Fitting a minibinder to L-ectoine synthase

How does a small protein grip a surface crowded with charged and polar side chains? Water already satisfies such groups, so a binder has to repay the cost of displacing it. That was the problem posed by this site on L-ectoine synthase, a patch of strands and loops where several glutamates lay among a few basic and hydrophobic residues.

The target had this sequence: MIVRTLEQARQSDRRVKADNWESVRMLLKDDNMGFSFHITTLYANKETPIHYQNHLESVYCISGEGEVETVADGEVHAIKPGTLYVLDKHDKHLLRAFSEMTVACVFNPPLNGKETHDENGVYPLEAETIME

The starting binder, a helical protein of 70 residues, had this one: QQKKISKKQRRKRDRKAYRQARKLFRKLYGKDDKKFKEFLKETGSPKLSLYFRYRSALYTLEKEYAKKNQ

Modelled complex:
């Protein structure tokens, strides 16, 4: 049986911070469940390009508001508490947080906790001129 | 299955978000496009897409509108 609290994990090396989010890895590959489970907080007013090429991902919104755009077709889906979205084809997507947004993320196969952000396919976006 | 979005369709989406944000800004604060453009710059980081900047502005204005109508 595995039991750990979010607060215990947050106070350990399972907490990883990036520019646009922080992630607390509640389960990883070495926990031998066949998936990893993360609580991720996206910072307000952030837009992140993401492409997980080696993992499928399921994302459940616990709190906050945002949207996800599938890059291939430009479809946009609202995210609010209770929303699930699934990257079932290794979909390249844009994740937008309007408020601080907390999500549960499930990856299969699991993350090992030592991945770099380059493996996550994060792409910076350039600033654009405001139109009139 | 799903259609690819064209560059033209993306620009239409951007303009729609811009107009929606401007309309609500004017409703809350009056017609002042200089102040609206300042508001847009303050809402997002320099690396945000135009679409996201306009959507974030609209989200902020919708929260203000809802607060004033409670």
């Amino acid at each position: 049986m595995i039991v750990r609290t979010l607060e215990q994990a947050r106070q350990s090396d399972r907490r990883v911070k990036a520019d646009n989010w922080e992630s607390v890895r509640m389960l990883l590959k070495d926990d031998n469940m066949g998936f990893s489970f993360h609580i991720t907080t996206l910072y307000a007013n952030k837009e992140t390009p993401i492409h997980y090429q080696n993992h499928l991902e399921s994302v459940y919104c616990i709190s906050g508001e945002g949207e996800v755009e599938t890059v291939a077709d430009g479809e946009v889906h609202a995210i609010k508490p209770g929303t699930l979205y699934v990257l079932d084809k290794h979909d390249k997507h844009l994740l937008r947080a309007f408020s601080e947004m907390t999500v549960a993320c499930v990856f299969n196969p699991p993350l090992n906790g030592k991945e770099t952000h380059d493996e996550n396919g994060v792409y910076p976006l350039e600033a654009e001129t405001i139109m009139e | 299955q799903q259609k690819k979005i064209s560059k033209k369709q993306r620009r239409k989406r951007d303009r729609k978000a811009y107009r929606q944000a401007r309309k609500l800004f004017r409703k809350l604060y009056g017609k002042d496009d200089k102040k609206f453009k300042e508001f847009l710059k303050e809402t997002g980081s320099p690396k945000l897409s135009l679409y996201f900047r306009y959507r974030s502005a609209l989200y902020t204005l919708e929260k203000e509108y809802a607060k004033k109508n409670q």

All the structures and binding outcomes that follow were estimated by computation, and none was measured. In each round a script made changes to the best binder so far, which I will call the parent sequence.

Round 1 combined p.Arg15Met, p.Leu50Phe, p.Phe52Trp and p.Tyr59Lys. The binder's Arg15, in helix 1, had rested on target Met131. In helix 3, Leu50 had lain along target Glu128 to Ile130, Phe52 against target Asn45, Lys46, Glu47, Arg96 and Phe98, and Tyr59 against target Glu65 and Phe98. The variant was predicted to bind far more weakly. No reliable pose emerged. Bulkier rings may have crowded the interface, or the tyrosine may have been missed, but the effects could not be separated.

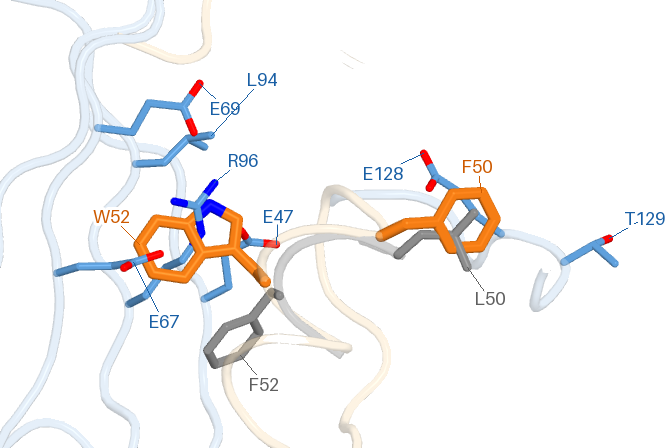
The changes p.Phe52Trp and p.Leu50Phe are laid onto the parent's pose, with old side chains gray, new ones orange, and target residues including Glu47, Arg96 and Glu128 blue. These views use one predicted model apiece and draw its polar contacts as dashes; some don't hold up in repeat predictions, and the text doesn't count them.

Round 2 tried p.Arg10Glu, p.Arg13Glu and p.Leu50Glu. Both helix 1 arginines had formed salt bridges with target Glu69, and the leucine's backbone had hydrogen-bonded to target Glu128. Predicted binding was much weaker, and the binder could not be placed with confidence. The new carboxylates were probably repelled by the target's own.

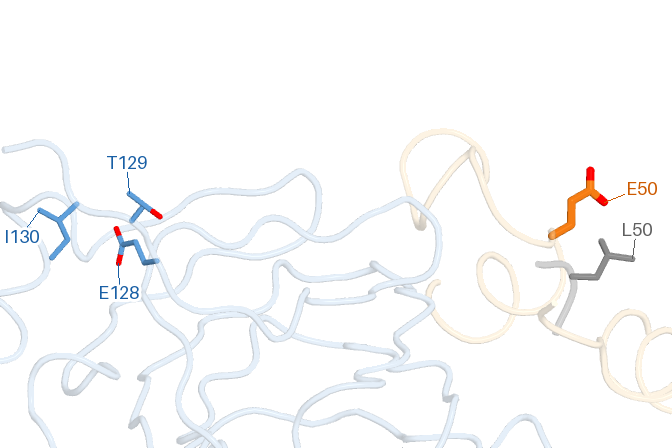
The change p.Leu50Glu appears beside target Glu128, Thr129 and Ile130.

Round 3 brought p.Gln2Val, p.Arg13Tyr, p.Leu50Gln and p.Phe52Leu. The binder's Gln2, in its opening loop, had only grazed target Asp73, while the others made the contacts just described. This design was expected to bind far more weakly. It had no dependable pose, so the loss of the broad phenylalanine ring was only one suspect among several.

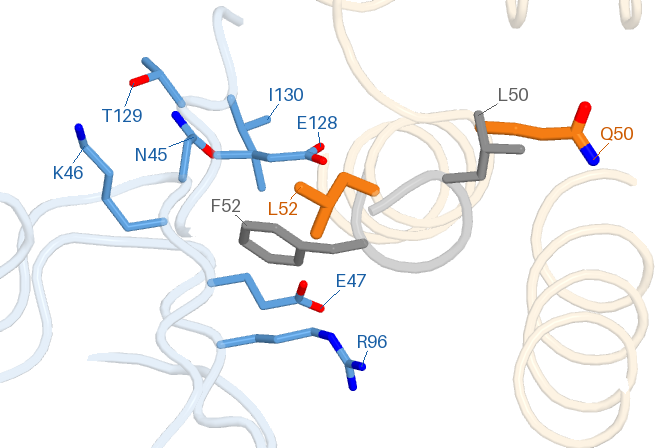
The changes p.Phe52Leu and p.Leu50Gln are shown with target residues including Asn45, Glu47, Arg96 and Ile130.

In round 4 the changes were p.Lys4Ile, p.Ser49Asn and p.Phe52Val. The lysine had brushed target Ala72 and Asp73. The serine, in the loop before helix 3, had hydrogen-bonded to target Glu47 through both backbone and side chain, beside the phenylalanine's patch. The prediction was weaker binding. In a shifted pose, binder Ile4 had no steady partner, Asn49 lacked the backbone bond, and Val52 no longer reached target Lys46 or Phe98. Valine was plausibly too short to span the patch.

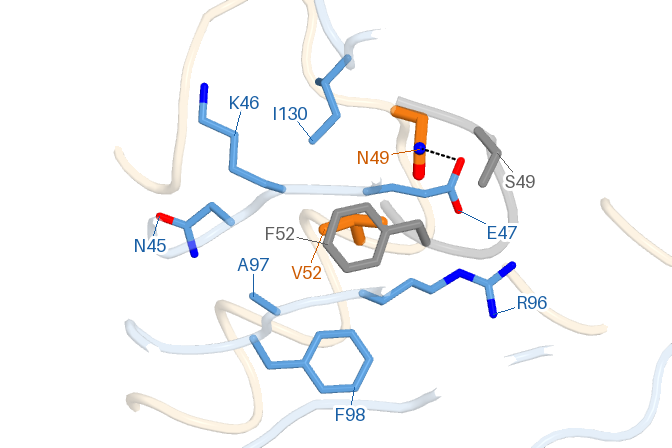
Target Asn45, Lys46, Glu47, Arg96 and Phe98 are among the residues drawn around p.Phe52Val and p.Ser49Asn.

Round 5 made a single change, p.Leu48Tyr, at a loop residue that had skimmed target Asn45, Glu47 and Glu126 to Glu128. The variant was predicted to bind more tightly and became the parent sequence. The tyrosine settled against target Lys46 and Glu47, although binder Lys41 lost touch with target Ile130. A flat ring can cover the methylene groups of charged side chains while leaving their tips in water, which may explain the gain.

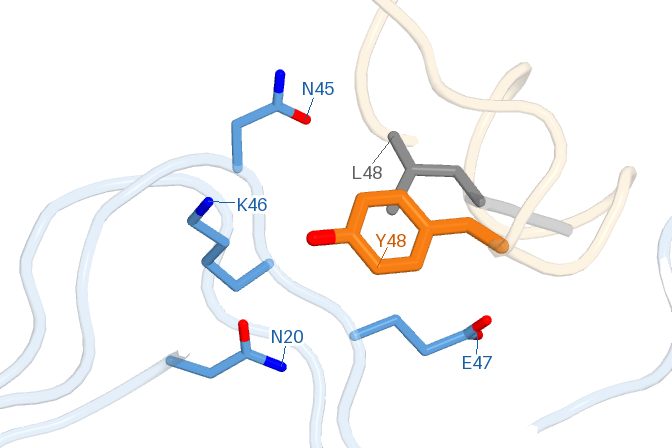
The change p.Leu48Tyr is shown with target Asn20, Asn45, Lys46 and Glu47.

Round 6 tested p.Ile5Lys, p.Arg13Tyr and p.Arg53Met. The binder's Ile5 had leaned on target Asp73 and Gly74, and its Arg53 on target Ile130. Its Arg13 had bonded to target Glu69 and the Gly74 backbone, close to the like charge of target Arg96. Predicted binding was about the same, so the parent sequence stayed. The pose moved, with the lysine on target Gly74, the tyrosine on target Val76 and the methionine disengaged. New packing and less repulsion may have offset the lost salt bridge.

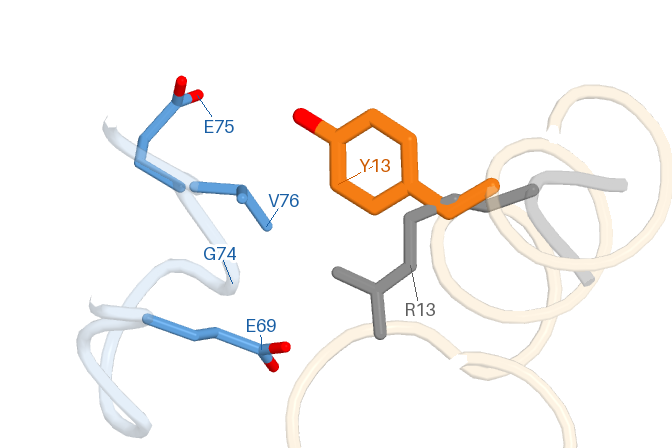
The change p.Arg13Tyr appears with target Glu69, Gly74, Glu75 and Val76.

Round 7 introduced p.Asp14Met, p.Lys37Glu, p.Pro46Lys and p.Ser56Arg. The aspartate and proline had made glancing contact with the target's C-terminal tail, the helix 2 lysine had paired with target Glu132, and the helix 3 serine had hydrogen-bonded to target Asn45. Computed binding hardly moved, and the changes were dropped. Only the new arginine kept steady contact, against target Asn45 and Phe98. The tail salt bridge apparently mattered little, or this packing made up for it.

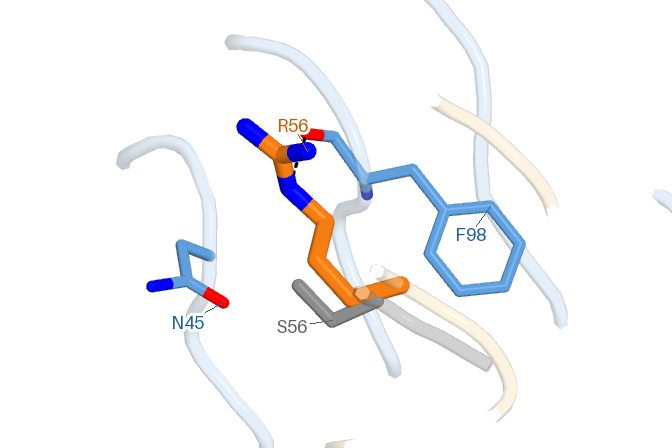
Target Asn45 and Phe98 are drawn beside p.Ser56Arg.

Round 8 combined p.Lys3Tyr, p.Arg10Val, p.Arg13Tyr and p.Tyr54Asn. The lysine had grazed target Ala72 and Asp73, both arginines had paired with target Glu69, and the helix 3 tyrosine had rested on target Met131 and bonded to its backbone. The model predicted far weaker binding and offered no convincing pose. Removing both arginines may have been costly, as may replacing a large ring with a poor helix former.

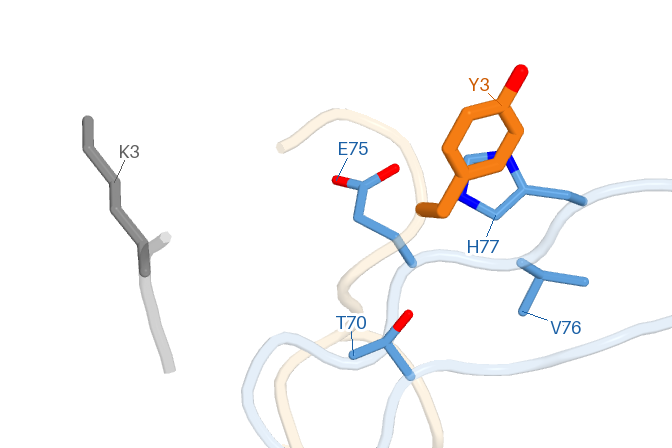
The change p.Lys3Tyr is laid onto the parent's pose near target Thr70, Glu75, Val76 and His77.

Round 9 tried p.Tyr59Asn alone, where the helix 3 ring had covered target Glu65, Phe98 and Ser99. This binder was predicted to hold far more weakly. No trustworthy pose remained, but the loss could be assigned to one position. A small amide presumably could not replace the ring's packing surface.

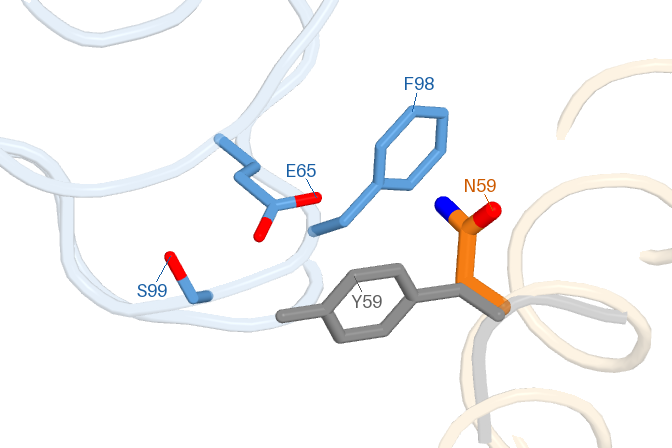
The change p.Tyr59Asn is overlaid on the parent's pose with target Glu65, Phe98 and Ser99.

Round 10 brought p.Lys3Glu, p.Ser49Asn, p.Tyr51Leu and p.Phe52Tyr. The binder's Tyr51 had hydrogen-bonded to target Glu67 and lain on target Arg96. Its Ser49 and Phe52 had both engaged target Glu47, while its Lys3 sat at the fringe. Modelled binding was much weaker, with no clear placement. Leucine has neither a hydroxyl for the glutamate nor an aromatic face for the arginine, though the other changes could also have contributed.

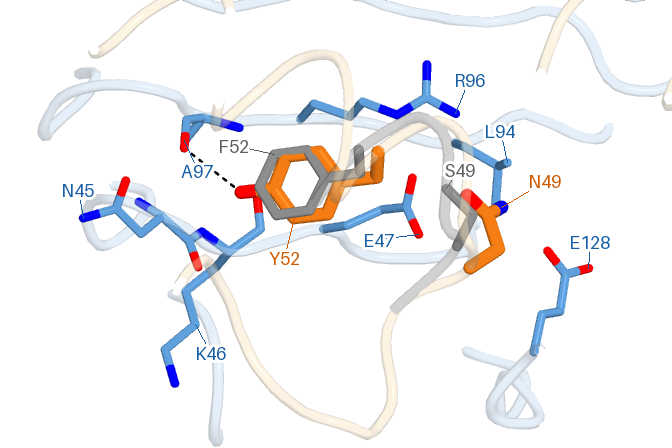
The changes p.Phe52Tyr and p.Ser49Asn appear with target residues including Lys46, Glu47, Arg96 and Ala97.

Round 11 made the change p.Lys35Glu, at a helix 2 position with no lasting target contact. Predicted binding was essentially unchanged, and the parent sequence was kept. The glutamate found no partner either, which suggested that a charge reversal could be tolerated away from the interface.

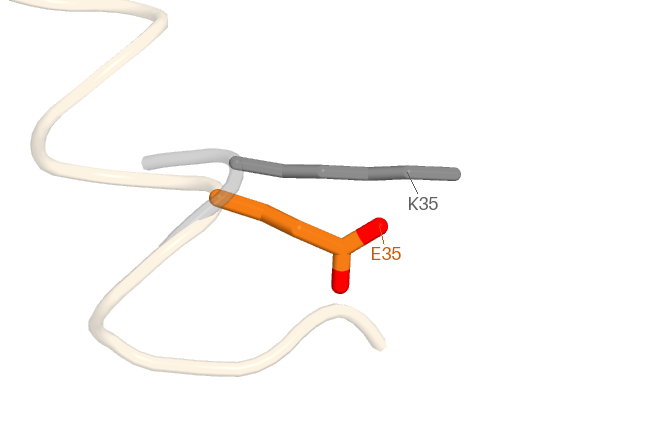
The change p.Lys35Glu is shown with no target residue near enough to draw.

Round 12 tested p.Tyr59Leu, replacing the ring that lay on target Glu65, Phe98 and Ser99. The variant was expected to bind far more weakly, and its pose was unresolved. Taken with the asparagine result, this implied that hydrophobicity alone was insufficient and that tyrosine's shape or reach mattered.

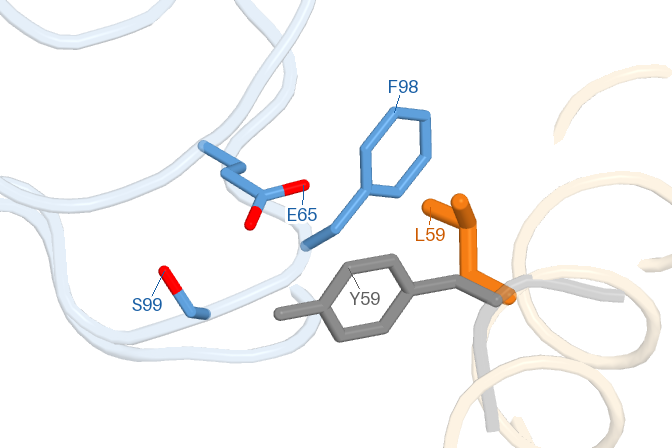
The change p.Tyr59Leu is laid onto the parent's pose beside target Glu65, Phe98 and Ser99.

Round 13 isolated p.Phe52Tyr, at the ring lying against target Asn45, Lys46, Glu47, Arg96 and Phe98. The design was predicted to bind more weakly. Tyrosine kept those neighbours and even added hydrogen bonds to the backbone of target Lys46 and Ala97, but binder Thr43 and Ser56 lost their bonds to target Asn45. Burying the hydroxyl and making room for it may have cost more than the new bonds returned.

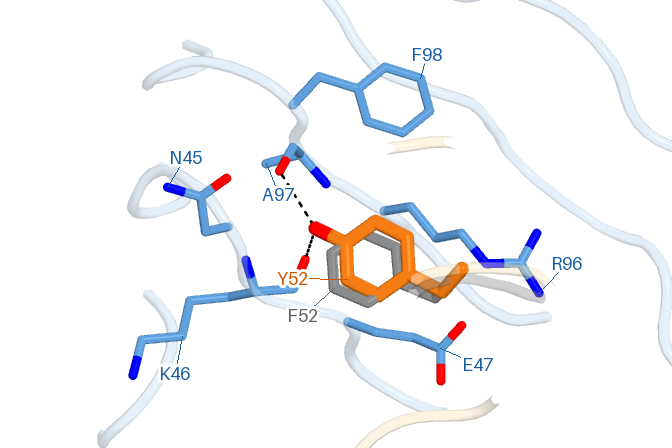
Target Asn45, Lys46, Glu47, Arg96, Ala97 and Phe98 are drawn around p.Phe52Tyr.

Round 14 combined p.Gln2Lys, p.Arg10Lys, p.Thr43Leu and p.Glu64Lys. In the parent sequence, the glutamine had rested on target Asp73, and the arginine had bonded to target Glu69 and the Val71 backbone. The helix 2 threonine had a backbone bond to target Asn45, and the helix 3 glutamate had no steady contact. Tighter binding was predicted, and all four changes were carried forward. Binder Lys2 met target Ala72, binder Lys10 paired with target Glu128, and the leucine added packing on target Asn45. Binder Lys4 also gained a backbone-to-backbone bond with target Ala72. These contacts or the greater positive charge may have helped, but no change could be credited alone.

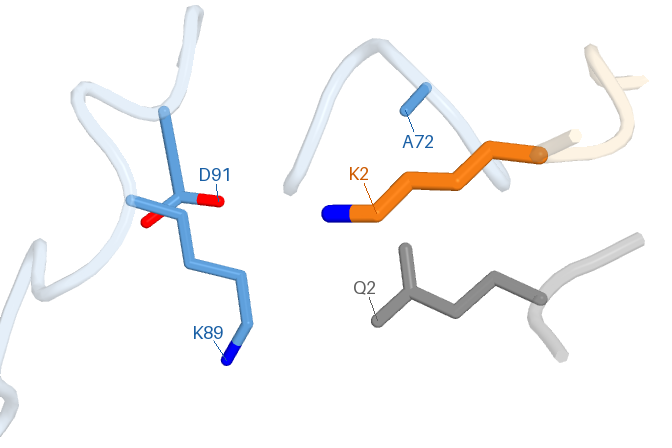
The change p.Gln2Lys appears with target Ala72, Lys89 and Asp91, the old binder laid onto the new pose.

Round 15 tried p.Ile5Leu, p.Arg55Lys and p.Ser56Ala. The isoleucine by then only brushed target Asp73 and Gly74. In helix 3, the arginine had paired with target Glu67 and lain on target Phe98, and the serine had bonded to target Asn45. This variant was predicted to bind more tightly and became the parent sequence. Leucine rested on target Gly74, lysine preserved the arginine's contacts, and alanine gave up the hydrogen bond. Better loop packing or alanine's preference for helices might have outweighed that loss.

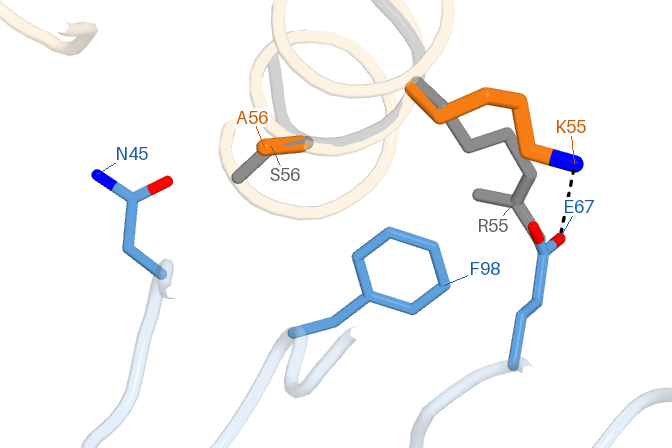
The changes p.Arg55Lys and p.Ser56Ala are shown with target Asn45, Glu67 and Phe98.

Round 16 introduced p.Tyr18Lys, p.Lys41Asp, p.Gly44Ala and p.Leu50Pro. The tyrosine had touched target Met131, the lysine was back on target Ile130, and the leucine had lain along target Glu128 to Ile130. The glycine had no steady partner. The result was predicted to bind more tightly, and the changes were kept. Yet the new lysine, aspartate and proline made no lasting contact, the alanine merely grazed target Asn45, and binder Lys10 lost its salt bridge to target Glu128. The contacts did not explain the gain. Perhaps holding the tail carried a cost, or proline at the start of helix 3 steadied the binder.

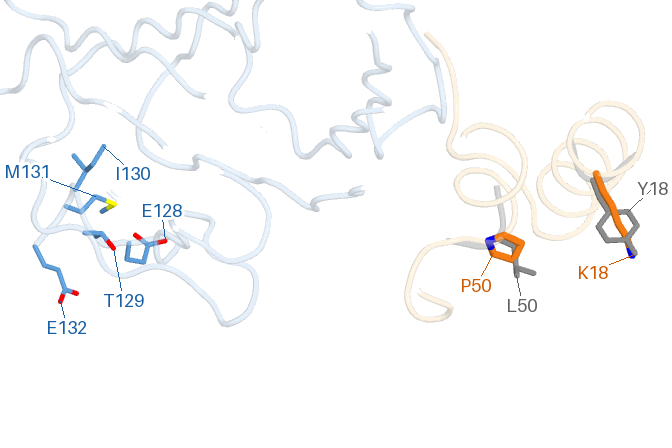
The changes p.Leu50Pro and p.Tyr18Lys appear beside target Glu128 through Glu132.

That design was the best overall, with a confidently modelled interface, and it was predicted to bind far more tightly than the start. It carried the changes from rounds 5, 14, 15 and 16, giving this sequence: QKKKLSKKQKRKRDRKAKRQARKLFRKLYGKDDKKFKEFLDELASPKYSPYFRYKAALYTLEKKYAKKNQ

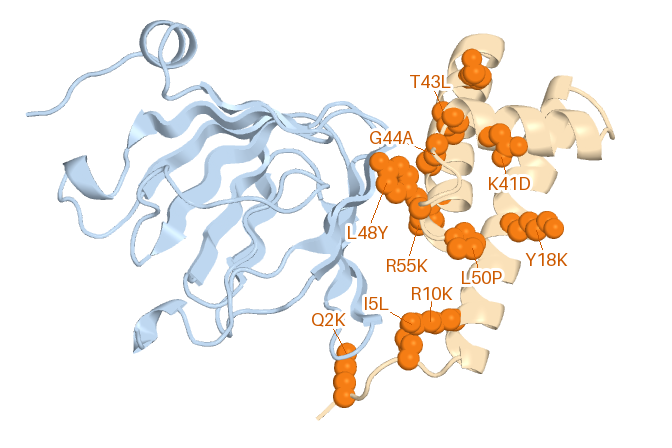
The whole final complex is shown with the target pale blue, the binder pale orange, and side chains that differ from the start as orange spheres.

So what did this target want? The predictions favored aromatic rings in and just before the binder's helix 3, laid across the target's largely polar surface. Tyr48 covered target Lys46 and Glu47, Phe52 spanned the patch from target Asn45 across to Phe98, and Tyr59 covered target Glu65, Phe98 and Ser99. Single changes supported each of those choices. Around them, and less directly tested, binder Ser49 hydrogen-bonded to target Glu47, while binder Tyr51 and a basic residue at 55 engaged target Glu67. At the edge, binder Lys2 and Arg13 ended up paired with target Glu75 and Glu69, respectively, although that arginine appeared replaceable. Contacts with the target's tail appeared dispensable.

The predictions disfavored asparagine or leucine at binder position 59 and an added hydroxyl at 52. On the weaker evidence of combined changes, they also argued against smaller aliphatic side chains at 52 and against acidic ones facing the target's glutamates.